Holo-[acyl-carrier-protein] synthase from Facklamia poses a mixed chemical problem: at the site considered here, helices set hydrophobic side chains among charged ones, beside a loop rich in glycine and basic residues. A binder, in this case a nanobody, has to cover that surface while paying for any polar groups it takes out of water.

Target sequence: MEIGIDIVEIDRIAKALDRHKAFPNKILSDQELRVFDKYPFQRQLIYLAGRFSAKEAYAKAIGKGIGRLRFTDLTILNDPMGRPKLVEGPIVEAVKISISHSHAYATAMVVIDCEQEIIDQAYLKFINQS

Starting nanobody: DVQLVESGGGLVQPGGSLRLSCAASGRPVSDGPMGWFRQAPGKEREFVVAIGILGETKDAVSLEGRFTISRDNAKNTVYLQINSLRPEDTAVYYCASSLSTFFAGVEYEEHYNYWGQGTLVTVSS

Folding the sequences together gives this model.
Amino acid sequence: MEIGIDIVEIDRIAKALDRHKAFPNKILSDQELRVFDKYPFQRQLIYLAGRFSAKEAYAKAIGKGIGRLRFTDLTILNDPMGRPKLVEGPIVEAVKISISHSHAYATAMVVIDCEQEIIDQAYLKFINQS
Amino acid sequence: DVQLVESGGGLVQPGGSLRLSCAASGRPVSDGPMGWFRQAPGKEREFVVAIGILGETKDAVSLEGRFTISRDNAKNTVYLQINSLRPEDTAVYYCASSLSTFFAGVEYEEHYNYWGQGTLVTVSS
């Protein structure tokens, strides 16, 4: 079982959006962008910060050797109860995600409930498929 | 092709400062994390400092904050500011670029896909 946690300042996300209007395209997959595009700005900001931190937490749970993984390779959508679920990525099975935010920060925790050897093999298979 | 060219190395006295440059081509320095590593004679290459796509930074705790990374997107260049130089800072310094957009793992060599040739910093003893 592997665990990752990440915290991000929402102000850093806001500054990135202000400097680079295409910044969401670097972070969100196409499916996530369709959700994001329907939100008003403040909700877009929270959504982007939450997804950023969750994807960083996922990368931490996978461990080192992530040099070809991109944010857009991961898709996190809400289930009907509003819970975040990973639906695309190197390993999707046994992945649990929780996302929370305050006024100033977004944070996420990711658990990958399988052996590190399985995680490593799935990741290597993913990055070797051009 | 991505190319990284380090410059600014040389001989410096203890207590001095030095700024290294890493000129990048083939990929914007803002598209992924950039890192600095160093290799002292007879030692393994070690992490120095990195900068992420949000401008977040991470440095090796053992270096006590003496090393600062910055980025100039207009010049497509990354800098390493080294302050309070010590003889043990003598090393070849390498710039590295990642195809990943993640900040997680920037302290590991495996995170990076492109490396420069290095620039030698010698601190007199």

Every structure here, and every verdict on whether a replacement helps or hurts, is computed rather than measured. Numbering is sequential along each chain, not an antibody scheme. Each round modifies the incumbent, the best design so far, and residues are the binder's unless assigned to the target.

At the start, Ile53 and Leu54 in CDR2 share a hydrophobic patch formed by target Ile13, Phe23, Phe52 and Phe71. CDR3 follows the target loop from Lys64 to Arg70 and sets Phe102 between that loop and a helix. In CDR1, Asp31 forms a salt bridge with target Lys26.

Round 1 changes Ser30 to Thr, Phe103 to Met and Ala104 to Val, and the modelled interaction gets much weaker. Thr30 gains hydrogen bonds to target Lys26, but positions 103 and 104 both lose their backbone hydrogen bonds to target Glu56, and Tyr108 leaves target Lys64. The CDR3 losses probably outweigh the CDR1 gain.

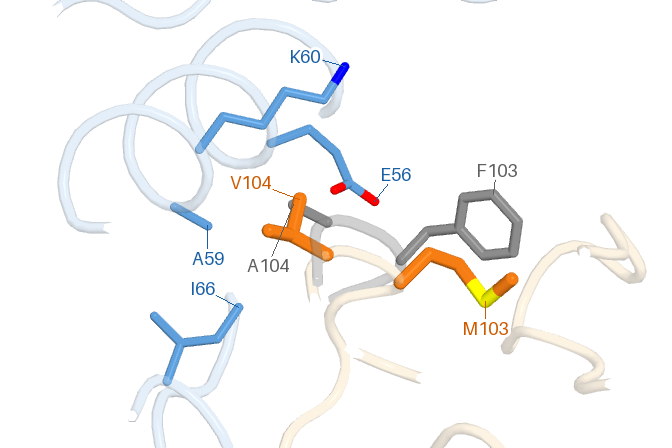
Ala104 to Val and Phe103 to Met, with old side chains gray, new ones orange, and target Glu56, Ala59, Lys60 and Ile66 blue. Here and below, any dashes link polar atoms that lie close in one sampled model; some don't hold up in repeat predictions, and the text doesn't count them.

Round 2 tries Leu54 to Ser, Glu56 to Gln and Leu99 to Ile, and ranks far lower. No reliable binding arrangement emerges, so new contacts cannot be read. One plausible cost is that small, polar serine cannot cover target Ile13, Phe23 and Phe52 as leucine does.

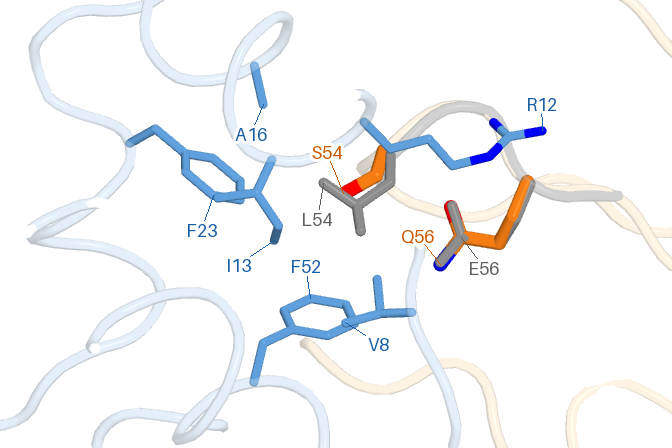
Leu54 to Ser and Glu56 to Gln, overlaid on the earlier pose near target Ile13, Phe23 and Phe52.

In round 3, Ile53 to Glu, Leu54 to Trp and His111 to Asn are predicted to impair binding severely. The nanobody's placement is again uncertain. A charge and a bulky ring may both fit poorly where two aliphatic side chains met the target's phenylalanines.

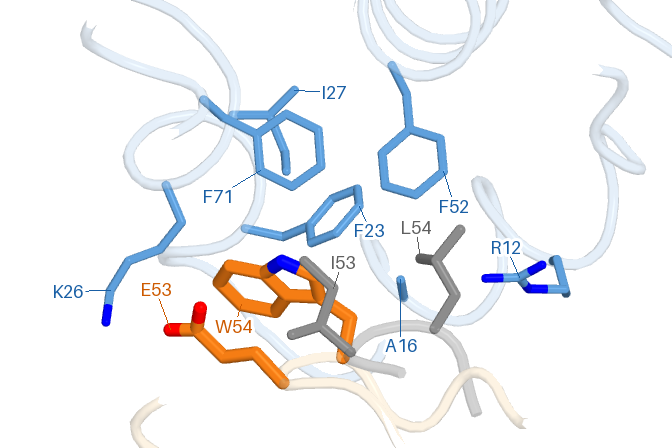
Leu54 to Trp and Ile53 to Glu, with target Phe23, Phe52 and Phe71.

Round 4 makes Phe102 to Leu and Glu110 to Asn, which together are expected to help. Leucine gives up target Ala59 and Leu74 but keeps the rest of the pocket, including target Ile66, Leu69 and Phe71. Where Glu110 only grazed the loop, Asn110 rests against target Gly65 and hydrogen-bonds to its backbone, a natural job for an amide. Either replacement could be responsible, and both enter the new incumbent.

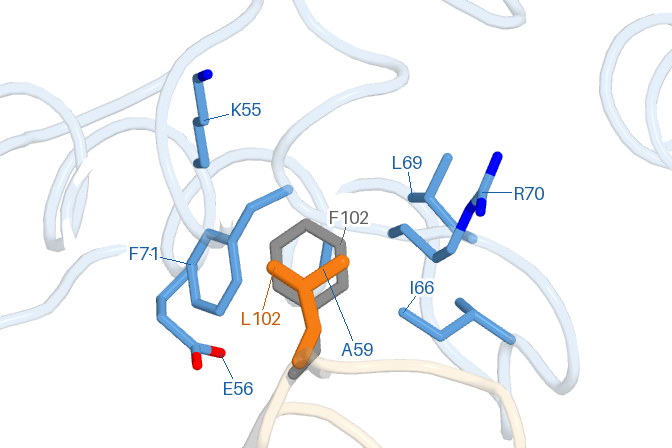
Phe102 to Leu among target Lys55, Glu56, Ile66, Leu69 and Phe71.

With Glu56 to Trp, Ser100 to Leu and Tyr108 to Glu, round 5 ranks far lower. Tryptophan removes a repulsion between binder Glu56 and target Glu56 and reaches target Val8 and its neighbours. However, Leu100 lacks serine's hydrogen bonds to target Gly67 and Leu69, Thr101 loses its bond to target Phe71, and Glu108 scarcely meets target Lys64. Added packing apparently cannot repay a disrupted grip on the loop.

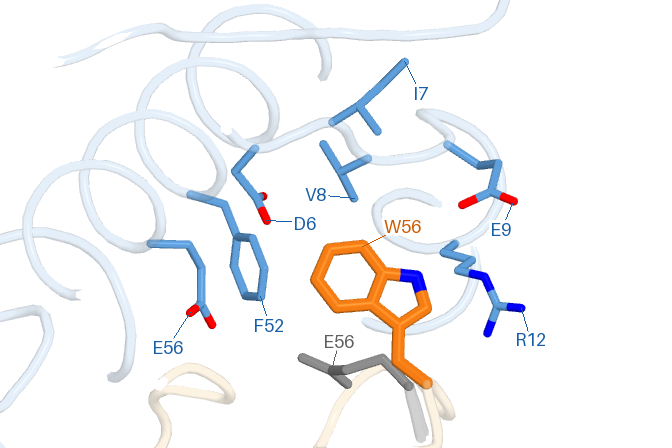
Binder Glu56 to Trp beside target Asp6, Ile7, Val8, Arg12 and Phe52.

Round 6 combines Phe103 to Met, Gly105 to Gln and His111 to Gly, and the modelled interaction weakens. Met103 keeps the backbone bond to target Glu56, and Gln105 bonds to target Gly63. Removing histidine costs packing against target Gly65 and Ile66, and Asn110 loses packing too, which may explain the decline.

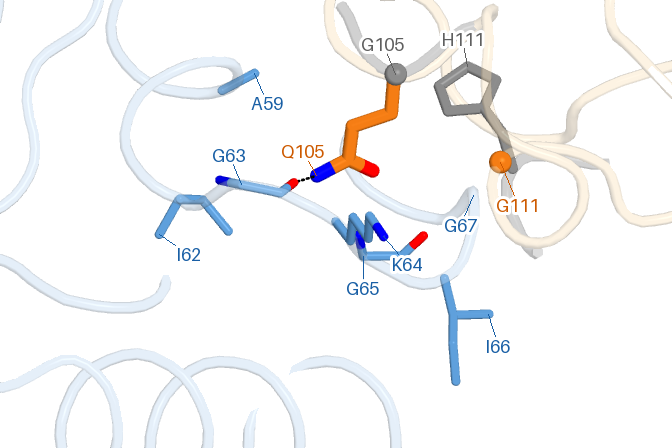
Gly105 to Gln and His111 to Gly along target Gly63 through Gly67.

Leu54 to Phe, Leu99 to Ile and Phe103 to Leu, in round 7, are expected to hurt. Phe54 reaches target Ile27 and Phe71 but abandons target Ile13 and the backbone hydrogen bond to target Arg12. Since Ile99 gains contact with target Arg68 and Leu103 keeps its backbone bond, CDR2 is the likelier source of trouble.

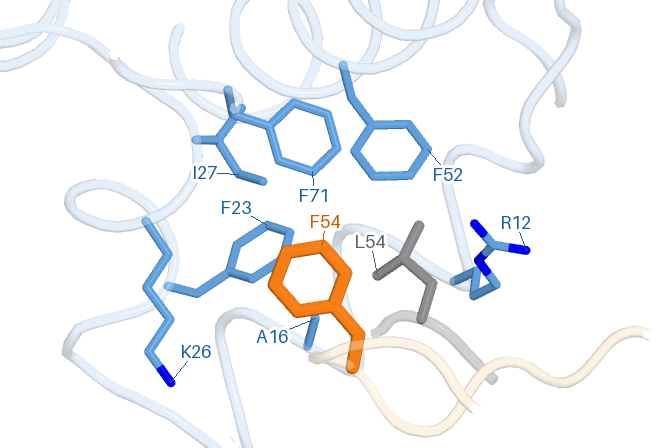
Leu54 to Phe, with target Arg12, Phe23, Ile27, Phe52 and Phe71.

Round 8 pairs Leu54 to Arg with Gly105 to Leu and ranks far below the incumbent. The model settles on no trustworthy complex. Burying a positive charge in the hydrophobic patch near target Arg12 would be costly, though that remains an inference.

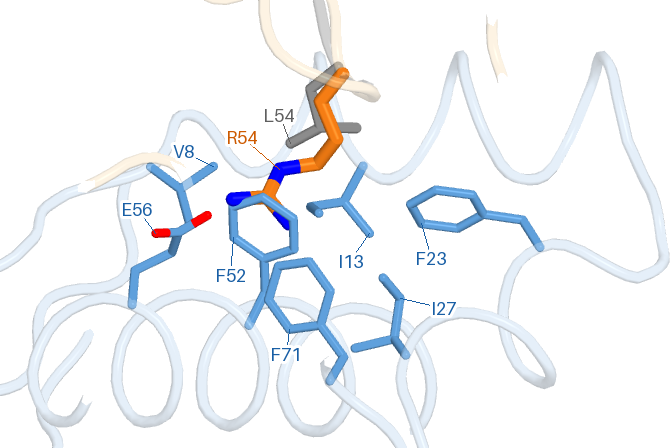
Leu54 to Arg, overlaid on the earlier pose near target Ile13, Phe23 and Phe52.

Round 9 introduces Leu54 to Ile, Ser100 to Asn and Leu102 to Gly, and is predicted to impair binding. Ile54 preserves leucine's contacts, whereas glycine leaves the pocket at 102 nearly empty. Hydrogen bonds from position 100 to target Leu69 and from Thr101 to target Phe71 also disappear, pointing to CDR3 as the probable cause.

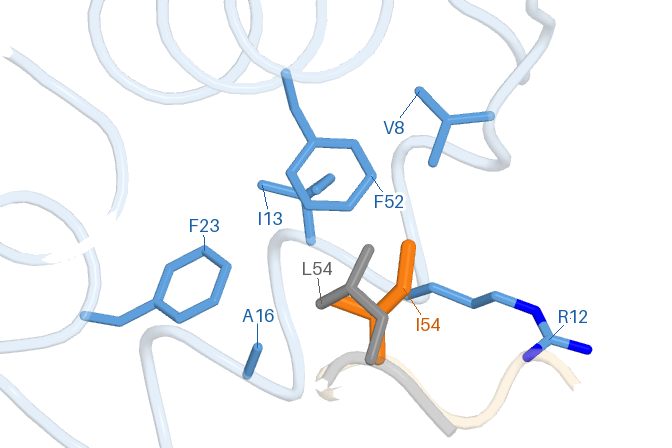
Leu54 to Ile beside target Arg12, Ile13, Phe23 and Phe52.

After Tyr108 to Asp, His111 to Asn and Asn113 to Tyr in round 10, the modelled interaction is weaker. Asp108 loses tyrosine's packing against target Lys64 and, despite its opposite charge, forms no salt bridge. Asn111 trades target Gly65 and Ile66 for a hydrogen bond to target Gly67, while Tyr113 finds no lasting partner. The lost packing seems to matter more than the new bond.

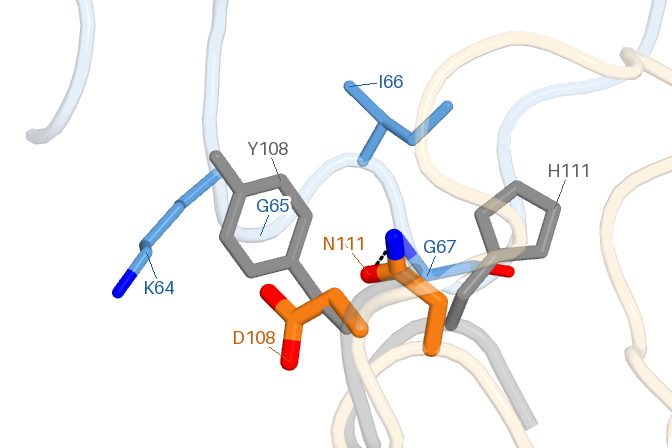
His111 to Asn and Tyr108 to Asp along target Lys64 through Gly67.

Round 11 brings Gly55 to Ser, Thr101 to Val and Asn110 to Leu, and is expected to hurt badly. The resulting geometry is too uncertain to interpret. In the incumbent, Thr101 and Asn110 hydrogen-bond to the backbone of target Phe71 and Gly65, which their similarly sized but nonpolar substitutes cannot do through their side chains.

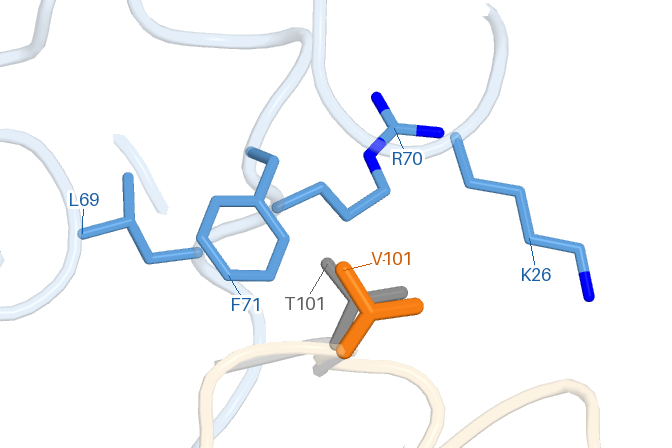
Thr101 to Val, with target Lys26, Leu69, Arg70 and Phe71.

Round 12 changes Gly55 to Asp, Ser98 to Thr and Leu99 to Glu, and the modelled interaction gets stronger. All three positions previously made only glancing contact. Now Glu99 forms a salt bridge with target Arg68 and Thr98 hydrogen-bonds to the backbone of target Gly67, while Asp55 merely skirts target Arg12 and Arg19. Acidic groups plausibly suit this basic surface, though no replacement is isolated. All three join the incumbent.

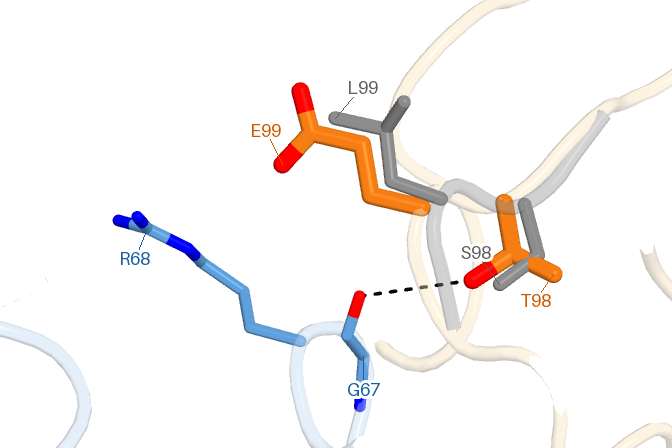
Leu99 to Glu and Ser98 to Thr beside target Gly67 and Arg68.

In round 13, Ile53 to Ala, Tyr108 to Arg and Asn110 to Asp rank lower. Alanine no longer reaches target Phe52 and Phe71, and Asp110 slips away from target Gly65. Arg108 still touches target Lys64, but placing like charges together may add a penalty.

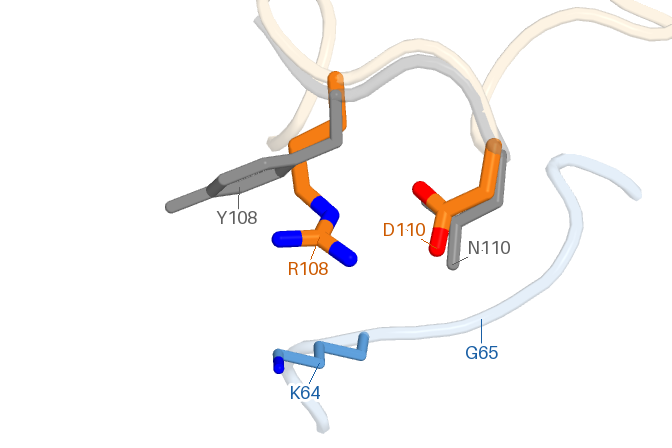
Asn110 to Asp and Tyr108 to Arg, with target Lys64 and Gly65.

Round 14, Thr98 to Asn with Leu102 to Ile, is predicted to impair binding. Asn98 drops the hydrogen bond to target Gly67. Ile102 gains target Ala59 but loses target Lys55, Glu56 and Ile66, and the Glu99 salt bridge breaks. Isoleucine branches closer to the backbone than leucine, so shape may matter here as well as size.

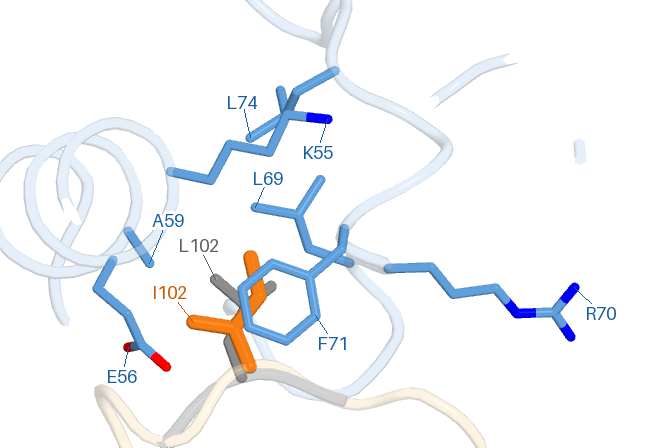
Leu102 to Ile among target Lys55, Ala59, Leu69 and Phe71.

Round 15 tests Leu102 to Phe and Tyr108 to Asn, and the design ranks lower. Phenylalanine recovers target Ala59 and Leu74, yet Thr101 loses a backbone bond to target Leu69, and position 108 leaves target Lys64. This fits the hint from round 4 that leucine suits the pocket, although both comparisons involve a second replacement.

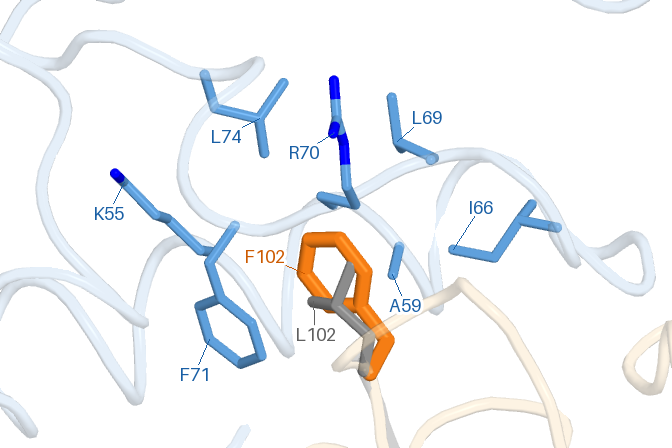
Leu102 to Phe among target Ala59, Ile66, Leu69, Phe71 and Leu74.

Leu54 to Tyr, Leu102 to Ser and His111 to Tyr make the modelled interaction much weaker in round 16. Ser102 hydrogen-bonds to target Glu56 but retains only target Phe71 from leucine's packing, and Tyr111 moves from target Ile66 to target Gly67. Tyr54 stays on its patch without the backbone bond to target Arg12. Lost hydrophobic burial in CDR3 is a likely contributor.

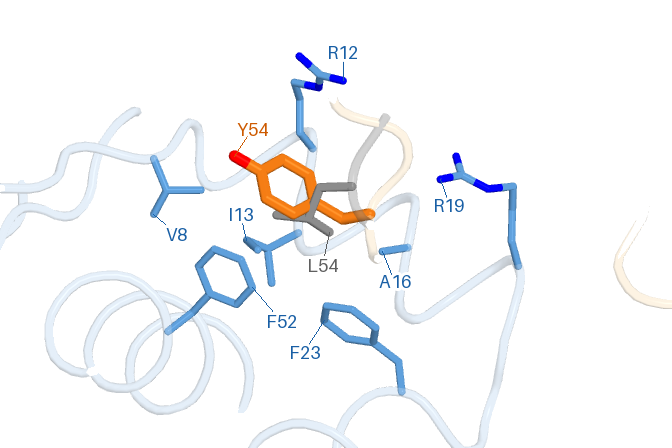
Leu54 to Tyr near target Val8, Arg12, Ile13, Phe23 and Phe52.

Round 17 makes Ile53 to Phe, Thr98 to Ser and Tyr108 to Asn, and is expected to hurt greatly. Phe53 leaves target Phe52 and Phe71 for target Phe23, Lys26 and Ile27, perhaps because the ring cannot fit isoleucine's place. Ser98 loses the bond to target Gly67 despite keeping a hydroxyl, while Asn108 this time maintains contact with target Lys64.

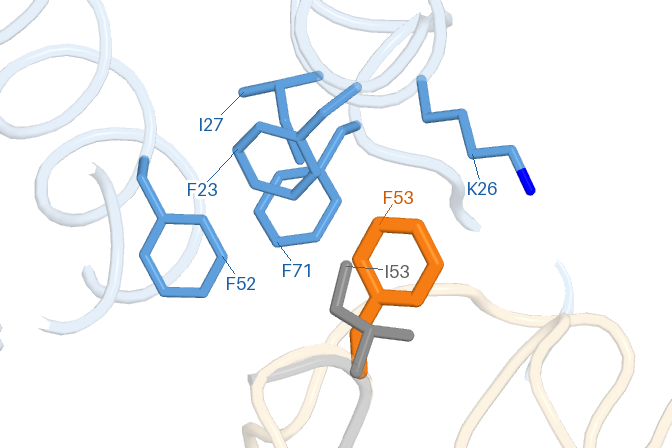
Ile53 to Phe, with target Phe23, Lys26, Ile27, Phe52 and Phe71.

The best design overall is the incumbent from round 12, carrying Gly55 to Asp, Ser98 to Thr, Leu99 to Glu, Phe102 to Leu and Glu110 to Asn. It ranks far higher than the start, and its interface is predicted with confidence.

Final nanobody: DVQLVESGGGLVQPGGSLRLSCAASGRPVSDGPMGWFRQAPGKEREFVVAIGILDETKDAVSLEGRFTISRDNAKNTVYLQINSLRPEDTAVYYCASTESTLFAGVEYENHYNYWGQGTLVTVSS

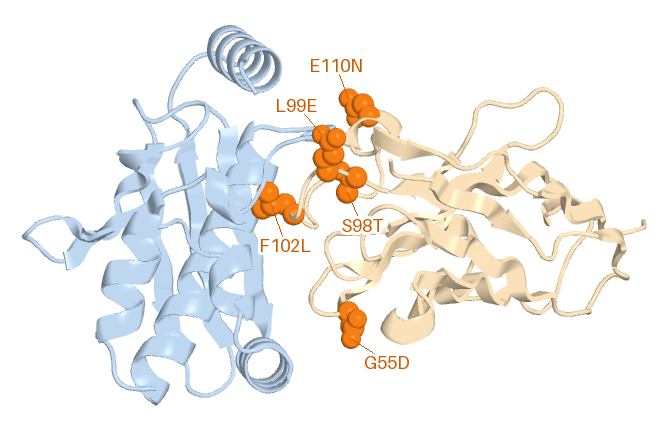
The whole final complex, with the target pale blue, the binder pale orange, and side chains that differ from the start as orange spheres.

Because replacements always came in groups, preferences at single positions are inferences. The predictions favor medium aliphatic side chains at the hydrophobic anchors: Ile53 and Leu54 on the target's phenylalanine-rich patch, and Leu102 against target Ile66, Leu69 and Phe71. They favor small hydroxyl-bearing residues at 98, 100 and 101 for hydrogen bonds to the target backbone, and an acid at 99 facing target Arg68. The top-ranked design also keeps Asp31 paired with target Lys26, the backbone at 103 and 104 bonded to target Glu56, and Tyr108, Asn110 and His111 lying along target Lys64 through Ile66. The predictions disfavor charged or aromatic residues at 53 and 54, very small ones at 102, and extra packing bought at the cost of CDR3's hydrogen bonds.